Engineer: The target is protein kinase C delta type-like, from Xenopus laevis.

Target sequence: MDSVLYYAAEMVCGLQFLHSEGIIHRDFKPENILFSNKGHIKIADFGLAAENVFGNKTISGSIGTLHNMAPEMIQCQIYNSAVDWWAFGIVLCKMATGRSPFYEGRKAEKCIHFILNCQPSYSEQLSTELQDLLEKLLKKKPYKRLGFKGI

Starting minibinder: MSEEEKRMIKFVEKHKKEIKELAKEKGKRSLLAIFALFLLMLGIEPPSPEDEKNFDEEFMKKLKEKLVEKGFPEIWKEYEKLYKEVEKEL

Folding the sequences together gives this model.
Amino acid sequence: MDSVLYYAAEMVCGLQFLHSEGIIHRDFKPENILFSNKGHIKIADFGLAAENVFGNKTISGSIGTLHNMAPEMIQCQIYNSAVDWWAFGIVLCKMATGRSPFYEGRKAEKCIHFILNCQPSYSEQLSTELQDLLEKLLKKKPYKRLGFKGI
Amino acid sequence: MSEEEKRMIKFVEKHKKEIKELAKEKGKRSLLAIFALFLLMLGIEPPSPEDEKNFDEEFMKKLKEKLVEKGFPEIWKEYEKLYKEVEKEL
């Protein structure tokens, strides 16, 4: 059975590649992660992706899956590739613990409230190192978020 | 050696067997992906070599540069040791 570390590593490389090509996925989630015949990860479904977004360029548009949206997307602010790193944090938490760090129900107003105003919640079984990574990825402010400068 | 360095080295050693098994199963390039993840956990942008022919060599060279520049020479030594062990076993 493949490990969380391996899948996380492949997703980091995949996002880094996309961002180097000027692409922001904007709908990064487990359903869009495919496995090759060799067991490598491929990121799929670019229907909501933005292109030609290099360096310090920003874009707008509140799109994608609400539960995976970064705070700045929900708030209809301009944003950059850091929104994919937020979504990666959500995906990583779900892979490692089986649950989102935020509200998972269908009430949009509650989902928005948790993402904007509440601290993420983690299982106590989560390793210190993975929890530290999640805390860095799930910074509400994009300029404090891991992955911000490198993309 | 910093506390962050000690903690990361302990983390790598804790998962060393799993990392080696993954390299055997999925190929040596998977180890480079793991190193990219570990750099990100340290807040360092992972290398993204453009030259596919020399990808592994360029990745490892840049990995060393980034770790040493950030003040993590002992982490580099740990990664270099692991990389050589995996190469020997493949």

Analyst: Every structure and every effect on binding discussed here is computed rather than measured.

Engineer: What happens with K26F? That lysine in the binder's first helix rests against target Y6.

Analyst: The variant scores below the starting design, so lysine stays. The phenylalanine keeps Y6 and also reaches target G39, while binder E4 gains a salt bridge to target K136. These added contacts don't explain the drop.

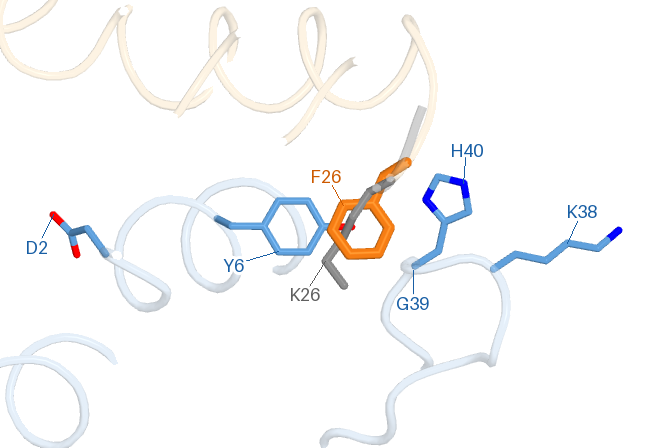
K26F near target Y6, K38, G39 and H40, with the old side chain in gray, the new one in orange and target residues in blue. Throughout, dashed lines are the polar contacts of just the one model drawn; the discussion ignores those that don't recur across predictions.

Engineer: In the binder's second helix, L40 sits against target V12, W85 and L146. How does L40R fare?

Analyst: It is predicted to weaken binding sharply, and the binder can no longer be placed reliably. Those target residues form a hydrophobic patch, where burying a charge is probably costly.

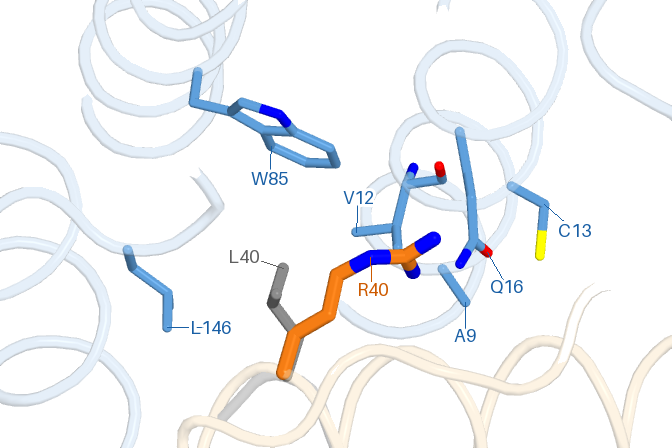
L40R overlaid on the earlier design's pose, with target V12, W85 and L146 among the residues shown.

Engineer: And H15L, where the binder's first helix leans on target L5?

Analyst: That scores below the starting design. The leucine only grazes L5, binder F11 loses its packing there, and binder E18 trades a hydrogen bond to target S3 for a position near the like-charged target D2. The helix may settle less favorably.

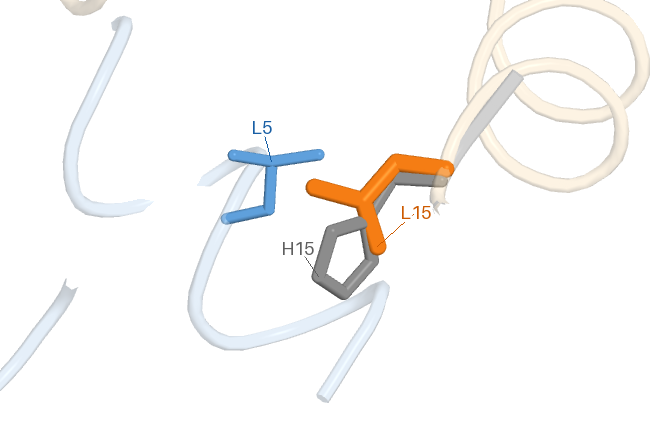
H15L beside target L5.

Engineer: Binder E45, in the loop after the second helix, just brushes target Q16. What does E45T do?

Analyst: It is predicted to strengthen binding, and the variant becomes the best design so far. Threonine packs against target I151, as binder L40 and P46 now do, although P46 loses its packing on Q16. A short, uncharged side chain plausibly suits this nonpolar neighbor better than glutamate.

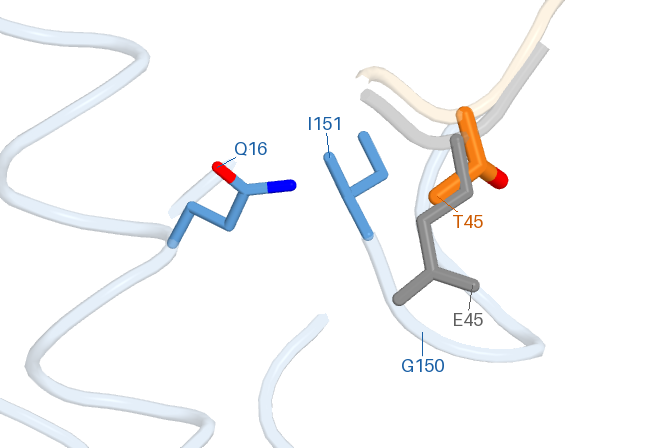
E45T with target Q16, G150 and I151.

Engineer: With T45 in place, what about S48A? The serine, in the same loop, lies against target Q16.

Analyst: It scores above E45T alone, so E45T+S48A is carried forward. Alanine keeps the Q16 contact. Binder P49 now meets target F17 and binder R29 forms a salt bridge with target E10, while some contacts lapse, including binder L40 with target I151. Removing the hydroxyl may let the loop seat better.

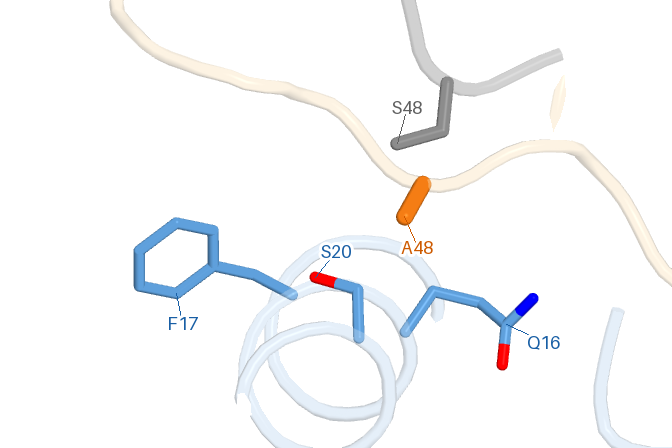
S48A with target Q16, F17 and S20.

Engineer: How does P49Y do, replacing the loop proline that touches target F17?

Analyst: Predicted binding is weaker than for the best design so far. Tyrosine still reaches F17, but binder A48 leaves target Q16, binder F55 leaves target C13, and binder R29 loses its salt bridge. The proline's rigid ring may help position its neighbors.

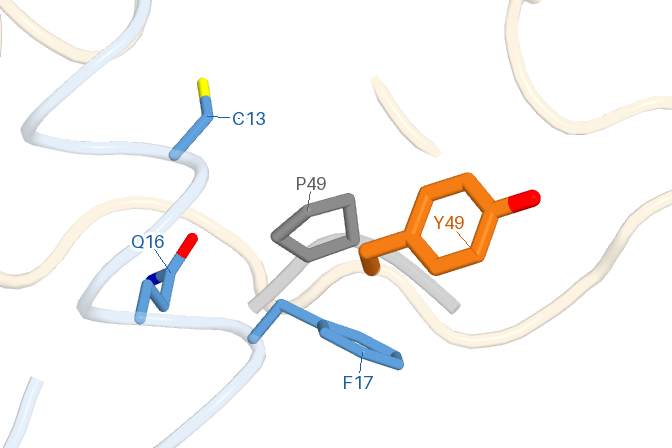
P49Y with target C13, Q16 and F17.

Engineer: Binder L42, in the second helix, makes only glancing contact with target K136. What comes of L42E?

Analyst: The variant scores far below the best design so far and has no dependable bound arrangement. So slight a contact doesn't explain that. Leucine may support the binder's own fold, a job a charged side chain would do poorly.

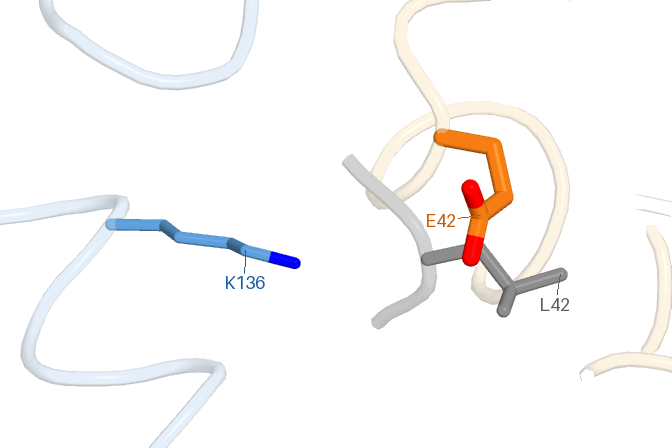
L42E beside target K136.

Engineer: What about R7N? In the current design, this arginine in the first helix hardly reaches target E129.

Analyst: Predicted binding is essentially unchanged, and arginine stays. Asparagine makes no lasting contact with the target, but there was apparently little to lose.

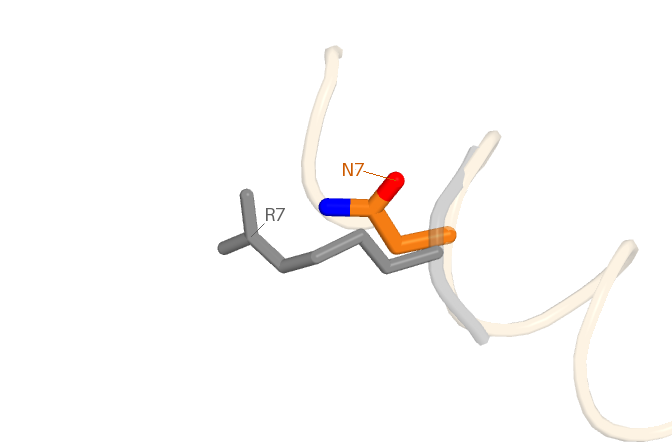
R7N, with no target residue near enough to draw.

Engineer: F59, in the binder's third helix, presses on target C13. How does F59M compare?

Analyst: It is predicted to weaken binding greatly. Methionine holds no steady contact, binder F55 also comes off C13, binder L40 loses target W85, and binder R29 loses target E10. A flexible chain probably cannot stand in for the broad, rigid ring.

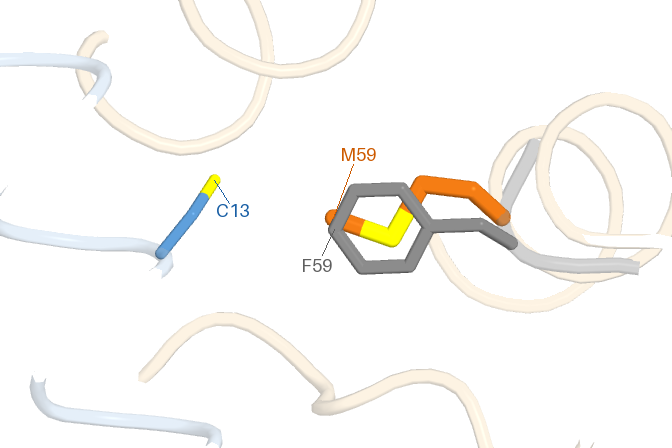
F59M beside target C13.

Engineer: Binder R29, in the second helix, has that salt bridge to target E10, and both hydrogen-bonds to and packs against target H40. What does R29G do?

Analyst: It scores about level with the best design so far, which keeps R29. Glycine gives up all those contacts, while binder K26 gains a hydrogen bond to the backbone of target G39 and binder E4 nears the like-charged target D132. The arginine's interactions seem to bring little net benefit, perhaps because water competes for them.

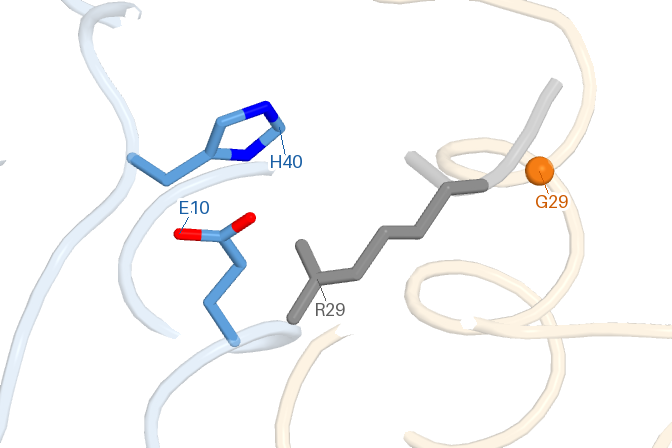
R29G with target E10 and H40.

Engineer: And G43P? This binder glycine opens the loop and skims target K136 and L146.

Analyst: The mutation is predicted to weaken binding severely, leaving no trustworthy placement on the target. Glycine can adopt backbone angles that proline cannot, and the turn out of the helix may depend on them.

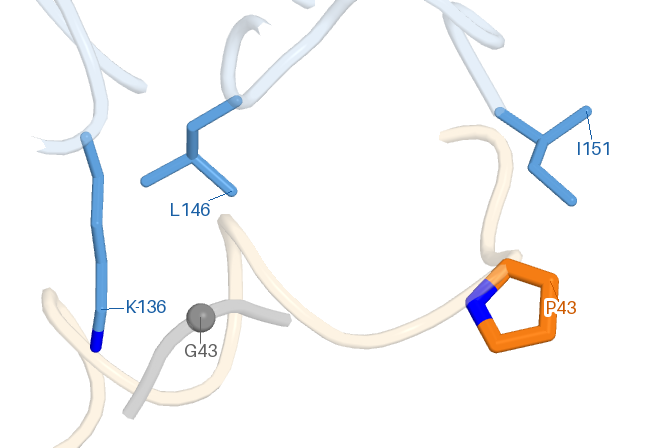
G43P overlaid on the earlier design's pose, with target K136, L146 and I151.

Engineer: Back at binder R7, with its faint contact to target E129, what does R7Q give?

Analyst: It scores about the same as the best design so far and isn't adopted. Like asparagine, glutamine finds no stable partner on the target, which suggests this position contributes little.

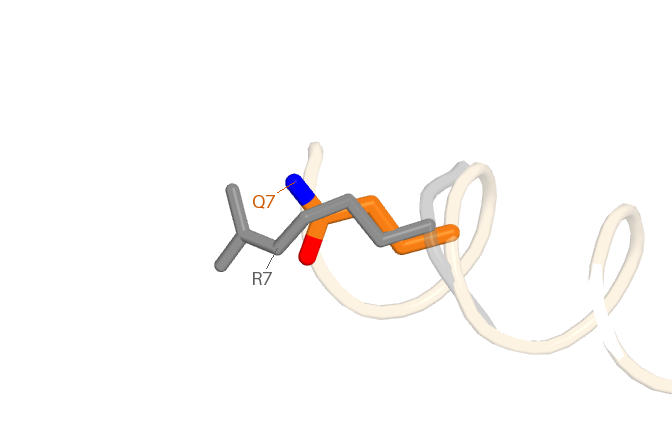
R7Q, with no target residue close enough to show.

Engineer: What if F59I replaces the binder's ring on target C13?

Analyst: That variant scores well below the best design so far, a large drop. Isoleucine fails to hold C13, and again binder F55 loses C13 and binder R29 loses its salt bridge. Taken with methionine, this implies that hydrophobicity alone is not enough, and that the ring's reach and shape matter.

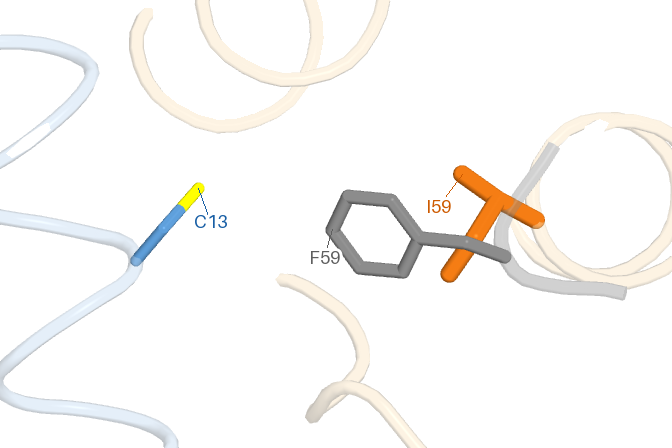
F59I beside target C13.

Engineer: Binder T45 now lightly touches target Q16, L146, G147, G150 and I151. How does T45Y turn out?

Analyst: It is predicted to weaken binding, so threonine remains. Tyrosine hydrogen-bonds to Q16 and packs against target Q16, W85, G147, G150 and I151, yet binder F55 loses target C13. The bulky ring may win local contacts at the expense of the fit elsewhere.

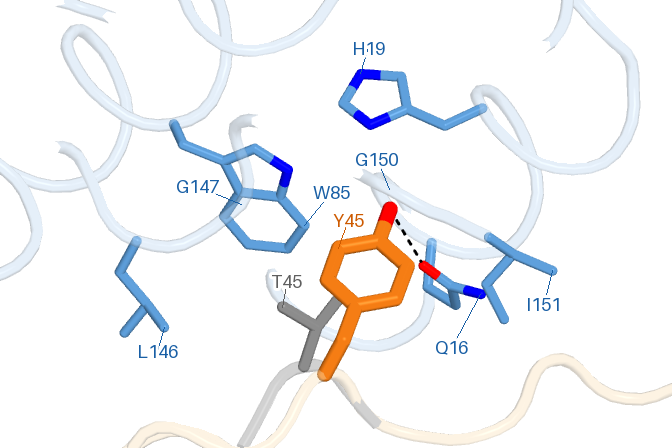
T45Y among target Q16, W85, G147, G150 and I151.

Engineer: What does P49S do to the binder proline resting on target F17?

Analyst: Predicted binding falls steeply. Serine has no consistent target contact, and binder A48 loses target Q16. Binder L40 shifts from target W85 to I151, and binder R29 loses its salt bridge, though binder I34 gains target L5. Serine probably supplies neither the nonpolar surface nor the stiffness of proline.

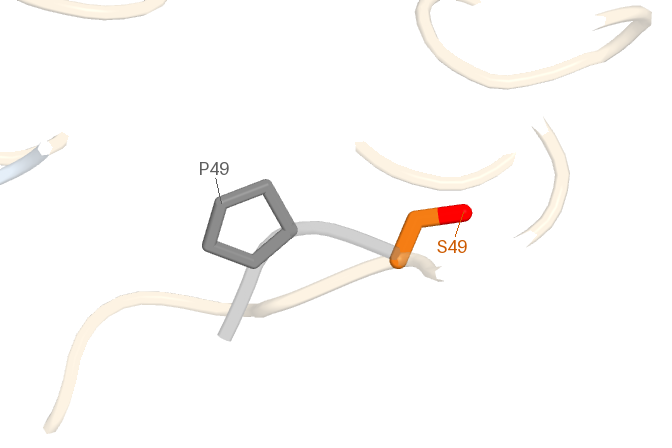
P49S, with the old binder overlaid on the new pose and no target residue near enough to draw.

Engineer: And P49W, at that same contact with target F17?

Analyst: It scores far below the best design so far. Tryptophan lands on target C13 instead of F17, while binder F55 loses C13, binder A48 loses target Q16 and binder R29 loses target E10. Every replacement tried here disturbs the neighboring alanine's contact, consistent with proline shaping the loop. Only tyrosine keeps F17, which may be why it suffers least.

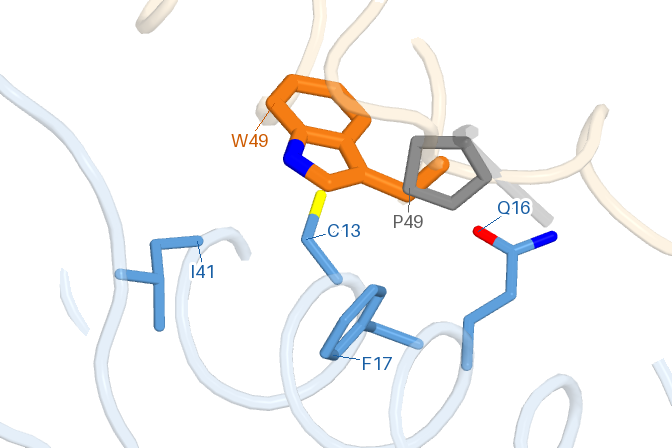
P49W with target C13, Q16, F17 and I41.

Engineer: Which design comes out best overall?

Analyst: E45T+S48A, which scores far above the starting design and has a confidently predicted interface.

Final sequence: MSEEEKRMIKFVEKHKKEIKELAKEKGKRSLLAIFALFLLMLGITPPAPEDEKNFDEEFMKKLKEKLVEKGFPEIWKEYEKLYKEVEKEL

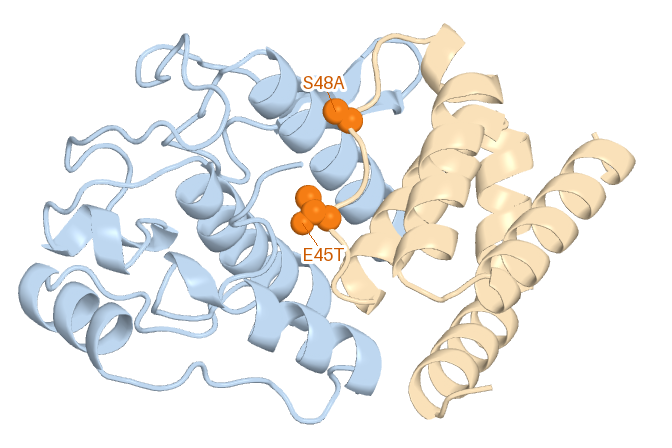
The whole final complex, with the target in pale blue, the binder in pale orange and the side chains changed by E45T+S48A as orange spheres.

Engineer: So what does this target want from a binder?

Analyst: The predictions favor a largely nonpolar helical face. Binder F11, H15 and L37 cover target L5, binder L22, K26 and S30 meet target Y6, and binder M41 lies on target E129 and L133. Binder position 40 suits a hydrophobic residue against target V12, W85, L133 and L146. Binder F55 and F59 cover target C13, and at 59 the aromatic ring is strongly preferred to methionine or isoleucine.

In the binder's loop, where P46 makes a backbone hydrogen bond with target Q16, they favor small, uncharged side chains, threonine at 45 and alanine at 48, along with glycine at 43 and proline at 49 against target F17. Binder positions 7 and 29 tolerate the replacements tried. The predictions argue against arginine at 40, glutamate at 42, proline at 43 and bulky rings at 45 or 49, and against making 15 or 26 more hydrophobic with leucine or phenylalanine, respectively. Preserving the overall fit appears to matter more than adding contacts.